# Designing a minibinder for the acetolactate synthase small subunit

Target, acetolactate synthase small subunit: MARHTLSVLVEDVPGVLTRVASLFARRAFNINSLAVGPTEVAGMSRITVVVEAEEELLEQVTKQLNKLINVIKIVELTTEQSVQRDHILIKVRADAATRLQVTQAADLFRASVVDVATDSLIIEATGTPEKLSALLSVLEPFGVREIVQSGTLAIGRGAKSMSDRALRSA

Starting binder: DEREEILELLGEAEELLHEKGSPYISLFLNNVPYSVTFQAYGKGIYIARTAESLEELRRALEESVEYLRQ

In silico complex, binder last:
């Protein structure tokens, strides 16, 4: 069983997420993350799904996804051929004695302080799961009070895009 | 199971968000805390919830859907 990232280009209509997600839910997939949002083309959205599955099962679901009327294109994105990023907000305990140290630790990861309170900071970062895990490890000794991490966004490297009409014509 | 219920609630939220604008939805299930975020593009709607279990996430999603119906 391996991790796969699928990018699914869809028409932005009510119910499309339900139809796409139900195909994964009815099978032995472990969904690690899911993200849906508009694209550069009005009326088109992208669903990015990270799943753990056997290759044969993933091929079957991909065929079924391609049959859905609102699905325009599906691409599996590999780590080598894509840029993949998570986003995280971390609330960290920080008082007058530790605030500078927390800020310095965040700076080493090029993360940003986005909120300052009497006894806490909120740190914002974008990166791979490995980078974000490392950031959390460095912040843990100060006291991590709250975490929110996004589903993965992913996009293929290079000049071609999923909406490229040259890829759709024979 | 709980994952199926979570995905069904996400679909319901997506339909409700479409009434307001183009949806942004983010779900993180790789490890606890689990999280879900909903936005309607350009409409100032932002809902973010976290959970330490799938049952807690399901309840948070039910609350979020009810809020969106208003």
């Amino acid at each position: 069983m391996a991790r796969h990232t699928l990018s699914v280009l869809v028409e932005d209509v009510p119910g499309v997420l339900t139809r796409v997600a139900s195909l994964f839910a009815r099978r032995a997939f472990n969904i690690n993350s899911l993200a849906v949002g508009p694209t550069e083309v009005a009326g088109m959205s992208r669903i990015t799904v990270v799943v753990e599955a056997e290759e044969e099962l993933l091929e079957q679901v991909t065929k079924q996804l391609n049959k859905l009327i609102n699905v325009i294109k599906i691409v599996e994105l590999t780590t080598e051929q894509s840029v993949q990023r998570d986003h995280i907000l971390i609330k960290v305990r920080a008082d007058a004695a530790t605030r500078l140290q927390v800020t310095q630790a965040a700076d080493l990861f090029r993360a940003s302080v986005v909120d300052v309170a009497t006894d806490s900071l909120i740190i914002e970062a974008t990166g791979t799961p490995e980078k974000l895990s490392a950031l959390l490890s460095v912040l843990e000794p100060f006291g991590v009070r709250e975490i929110v991490q996004s589903g993965t966004l992913a996009i293929g490297r290079g000049a071609k895009s999923m909406s490229d009409r040259a890829l759709r014509s024979a | 199971d709980e994952r199926e219920e979570i995905l069904e609630l996400l679909g319901e939220a997506e339909e409700l968000l479409h009434e307001k604008g183009s949806p942004y939805i983010s779900l993180f299930l790789n490890n606890v805390p689990y999280s879900v975020t909903f936005q309607a593009y350009g409409k100032g709607i932002y809902i973010a919830r976290t959970a330490e279990s799938l049952e807690e996430l399901r309840r948070a999603l039910e609350e979020s859907v009810e809020y969106l119906r208003q």

All structures and binding effects here come from computation, not experiment.

## Design 1

How do the binder substitutions E14F, I25E, L27R and N30L affect the predicted favourability of binding?

Prediction: It falls sharply, and the binder cannot be placed reliably. In the starting design, I25 and L27 pair backbones with target V36 and L34 and rest against them, so charges here plausibly spoil a hydrophobic seam. Binder E14's hydrogen bond to the target G15 backbone and N30's contact with target N32 are also at stake.

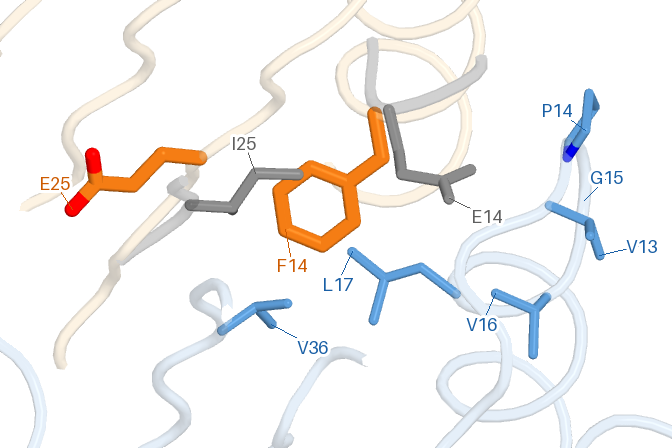
E14F and I25E near target P14, G15, L17 and V36, with old side chains gray, new ones orange and target residues blue. Here and below, any dashes link polar atoms that lie close in one sampled model; the description keeps to bonds found in a majority of the models.

## Design 2

What is the expected effect of H18F with S35T?

Prediction: Binding is greatly diminished. On the binder's first helix, F18 still meets target D12, V13 and P14 but cannot make histidine's hydrogen bond to D12. On its second strand, T35 keeps serine's bond to the target Q149 backbone and adds contact with V148 and Q149. The missing bond is a plausible cost.

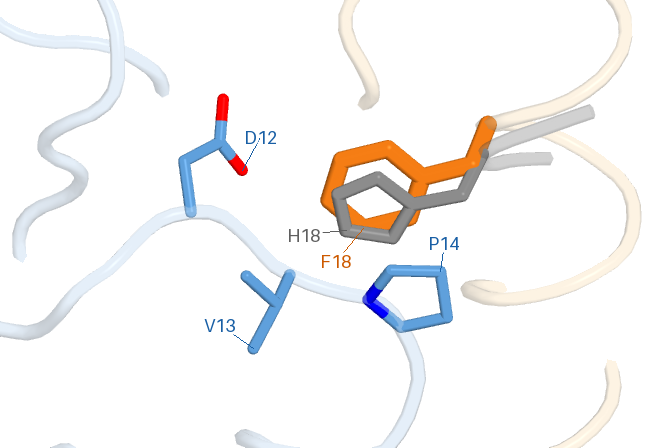
H18F beside target D12, V13 and P14.

## Design 3

True or false: with H18F alone, predicted binding is weaker than for the best design so far.

Prediction: True. The ring keeps its neighbours, but binder positions 18 and 22 both lose their hydrogen bonds to target D12. That carboxylate seems to need a polar partner.

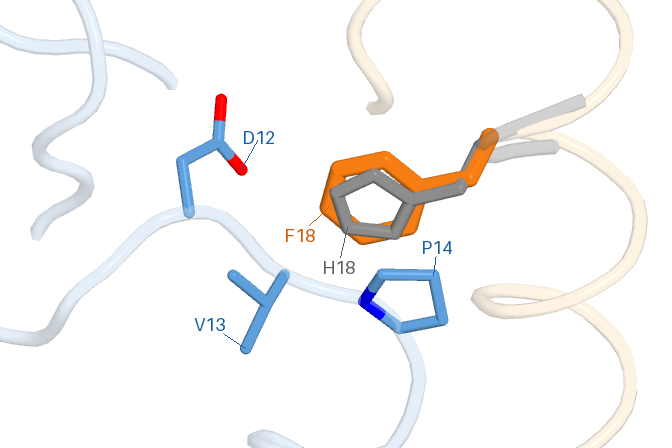
H18F with target D12, V13 and P14.

## Design 4

How should I25T rank against the best design so far?

Prediction: Below it. Binder T25 preserves backbone pairing with target V36, but the smaller, more polar side chain no longer nestles against it. Binder E14 and S22 also lose hydrogen bonds to target G15 and D12. Backbone pairing alone appears insufficient here.

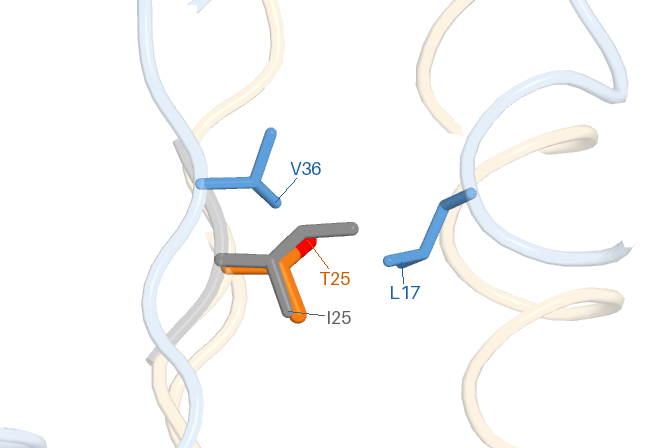
I25T near target L17 and V36.

## Design 5

Is combining S22A, F28I, L29E and N30R expected to help binding or be a liability?

Prediction: It is a serious liability. Binder A22 reaches target D12 only through its backbone, and R30 leaves N32 for L136. Binder I28 touches more target residues and E29 stays paired with N32, but H18 loses its bond to D12 and L27 its side-chain contact with L34. These losses probably outweigh the gains.

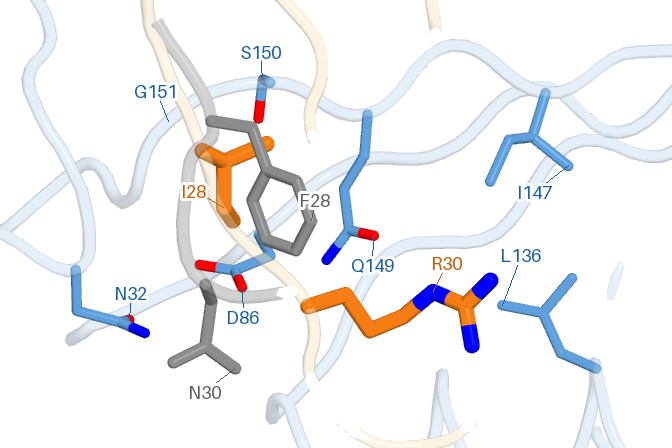
F28I and N30R near target N32, L136, Q149 and S150.

## Design 6

How does predicted binding respond to H18N, F28L, L29S and S35M together?

Prediction: It drops steeply, with no dependable placement. The substitutions remove the binder's histidine at target D12, its ring against Q149 and S150, and its hydroxyl bonded to the Q149 backbone, while altering the loop beside N32. Their individual costs cannot be separated.

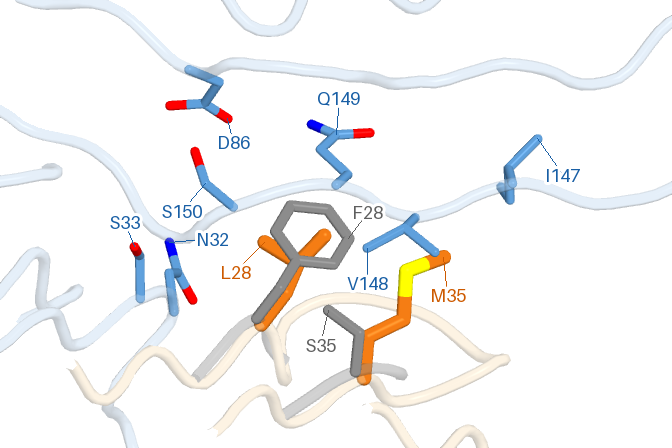
F28L and S35M near target V148, Q149 and S150.

## Design 7

What effect is expected from H18M, L27V, N30T and S35K?

Prediction: Much weaker binding, again without a trustworthy structure. Methionine cannot donate histidine's hydrogen bond to target D12, and valine offers less reach toward target L34. Either could matter, as could the changes facing target N32 and Q149.

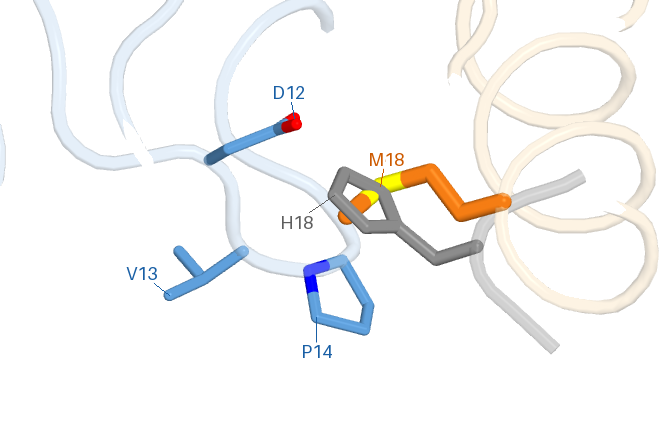
H18M beside target D12, V13 and P14.

## Design 8

True or false: P23I with Y24W is predicted to bind less tightly than the best design so far.

Prediction: True, by a wide margin, and the binding position becomes uncertain. Both original residues only graze the target around V36 and G37, so contacts explain little. Removing proline and adding bulk might disturb the binder's first strand.

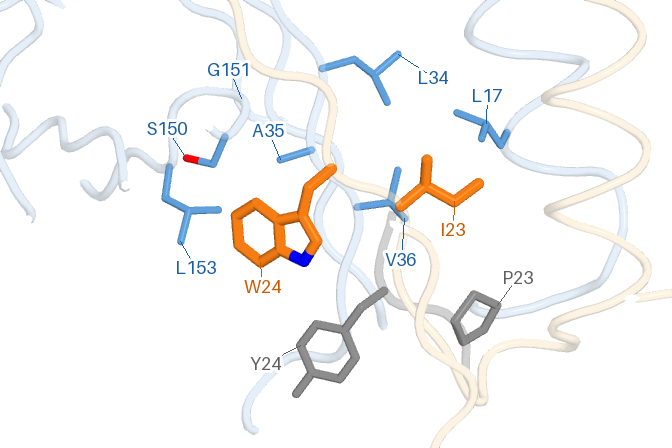
Y24W and P23I laid onto the earlier design's pose, near target L34, A35 and V36.

## Design 9

Where should a variant with E14H, Y24V, F28Y and S35T rank?

Prediction: Above the starting design, so all four carry forward. Binder H14 keeps contact with target L17 while giving up P14 and G15. Binder V24 stays peripheral, Y28 still lies against target Q149 and S150, and T35 trades a bond to Q149 for contact with V148. The binder's G11 backbone gains a bond to target T18. No single substitution can be credited, though S35T, also in design 2, is evidently tolerable in this company.

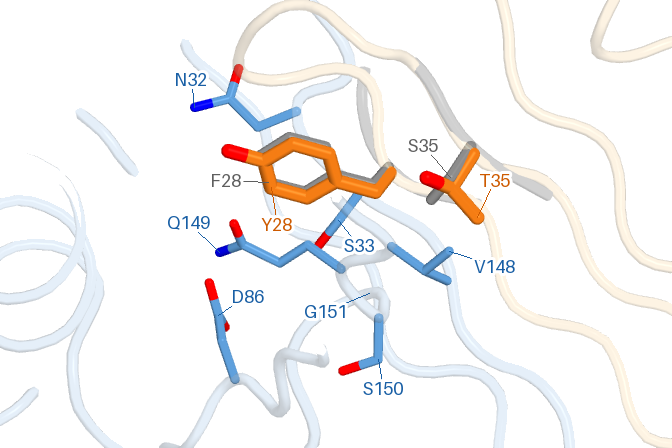
F28Y and S35T near target V148, Q149 and S150.

## Design 10

Do E4Q, L10I, E15Y and P33S improve predicted binding, or count against it?

Prediction: They count heavily against it. On the binder's helix, Q4 keeps target A25, I10 gains firmer contact with L17, and Y15 moves from G15 to P14. Binder S33 largely releases target I147, and N30 loses backbone pairing with N32. Without proline's rigidity, the loop may be less well organized.

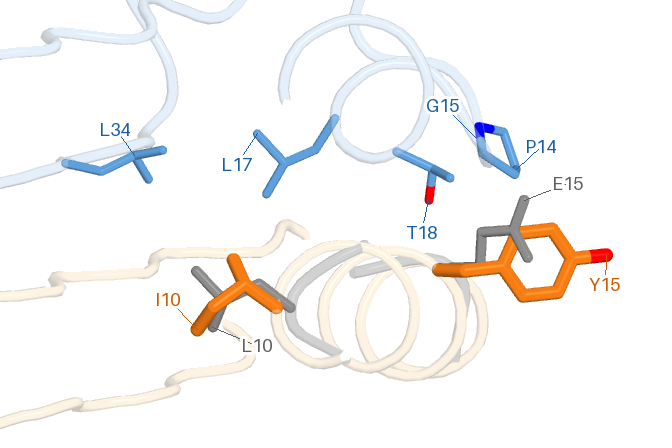
E15Y and L10I near target P14, G15 and L17.

## Design 11

What happens to the predicted favourability of binding with L7I, P23D, L27E and L29N?

Prediction: It goes far down, and the binder shifts. Binder E27 and N29 abandon backbone pairing with target L34 and N32, moving toward S150. Binder I7 still finds the target helix around A25 and D23 remains peripheral, but H18 loses target V13 and P14. As in design 1, a charge at position 27 may disrupt the strand pairing.

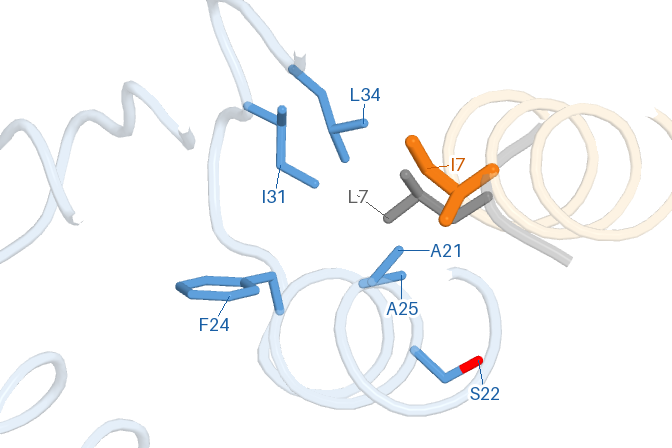
L7I near target A21, F24, A25 and I31.

## Design 12

In brief, what should S22P with P33D do to binding?

Prediction: Diminish it greatly. Binder P22 cannot make serine's bond to target D12, although H14 picks one up. Binder D33 scarcely reaches the hydrophobic target I147, and N30 again loses its pairing with N32. The echo of design 10 suggests that P33 supports this loop.

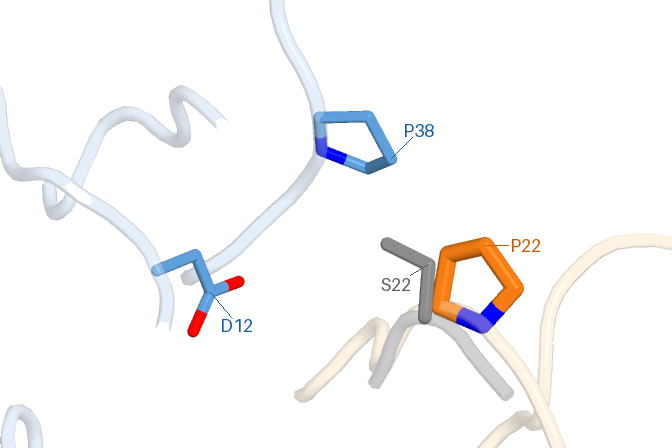
S22P near target D12 and P38.

## Design 13

True or false: G44D is predicted to bind less tightly than the best design so far.

Prediction: False; it binds more tightly and is kept. Neither residue at this binder loop position makes lasting target contact. Elsewhere, binder L7 gains target I31 and Y41 gains P38. The benefit is presumably indirect, perhaps because aspartate restricts a flexible loop.

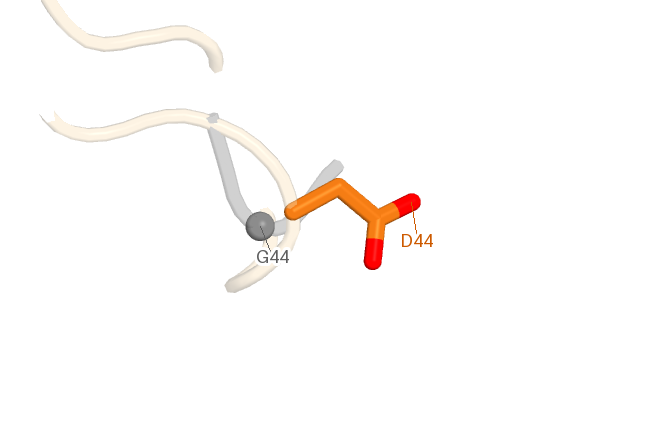
G44D, with no target residue close enough to be drawn.

## Design 14

How should S22T with N30G rank against the best design so far?

Prediction: Above it, and both are retained. Binder T22 exchanges serine's bond to target D12 for contact with P38, while H14 bonds to D12 and E15 to T18. Binder G30 keeps backbone pairing with target N32, and L29 takes over the side-chain contact. Glycine may ease the turn, but neither substitution is tested alone.

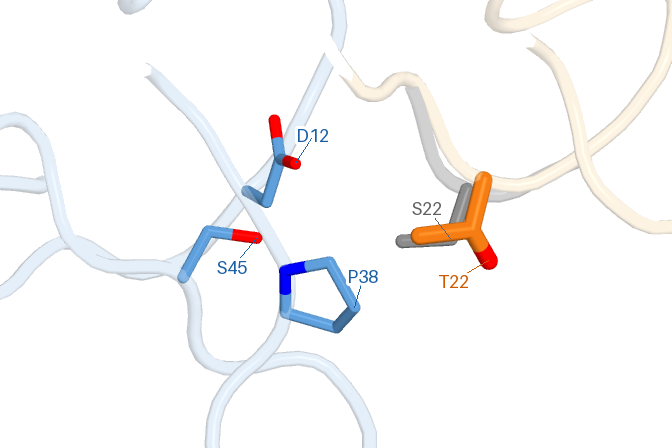
S22T near target D12 and P38.

## Design 15

Is Y41F a predicted improvement or a liability?

Prediction: Neither; it is about neutral and is not adopted. On the binder's second strand, F41 sits more closely against target P38, but E15 loses its bond to target T18 and L29 its side-chain contact with N32. These changes may offset each other.

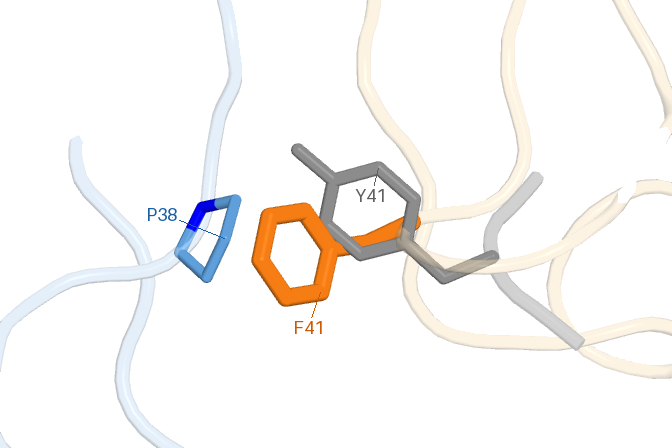
Y41F beside target P38.

## Design 16

How is predicted binding affected by R3M with L27Y?

Prediction: It goes down. Binder R3 only brushes target F29 and N30, and M3 has no stable contact. Binder Y27 preserves both backbone pairing and side-chain contact with target L34, but L10 loses L34 and E15 loses its bond to T18. The larger ring may crowd the seam, though R3M could contribute.

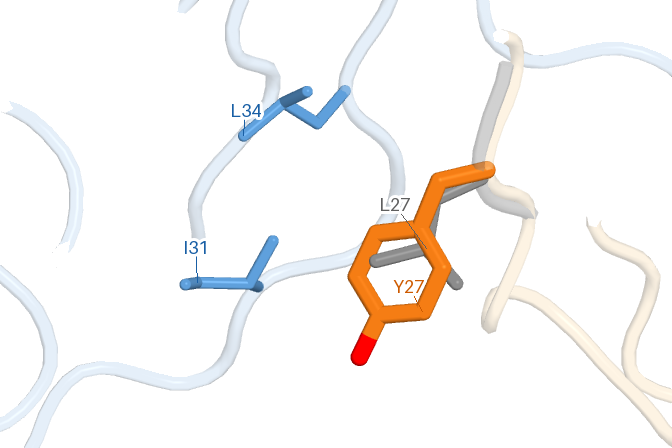
L27Y near target I31 and L34.

## What this target wants from a binder

Design 14 is the best overall, carrying E14H, S22T, Y24V, F28Y, N30G, S35T and G44D. It is predicted to bind far better than the starting design, with a confidently modelled interface.

Final binder: DEREEILELLGEAHELLHEKGTPVISLYLGNVPYTVTFQAYGKDIYIARTAESLEELRRALEESVEYLRQ

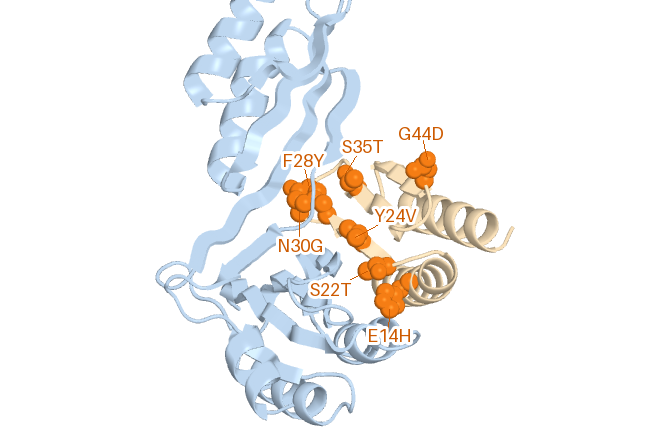
The final complex, with the target pale blue, the binder pale orange and side chains that differ from the start as orange spheres.

The predictions favor a binder strand and loop that pair backbones with target V36, L34 and N32, with aliphatic I25 and L27 along the seam. On the binder's helix, L7 covers target A21, A25 and I31, and L10 meets L34. Polar residues suit the nearby target loop and helix: binder H18 and H14 hydrogen-bond to D12, and E15 to T18.

Toward target I147 through G151, the predictions favor a rigid proline at binder position 33, a ring at 28 and small hydroxyl side chains at 26 and 35, though none of these is tested alone. Aspartate at 44 helps from outside the interface.

The clearest things to avoid are a nonpolar ring at binder position 18 and a smaller, polar side chain at 25. Combined substitutions also caution against charge at 25 or 27, extra bulk at 27, and replacing P23 or P33.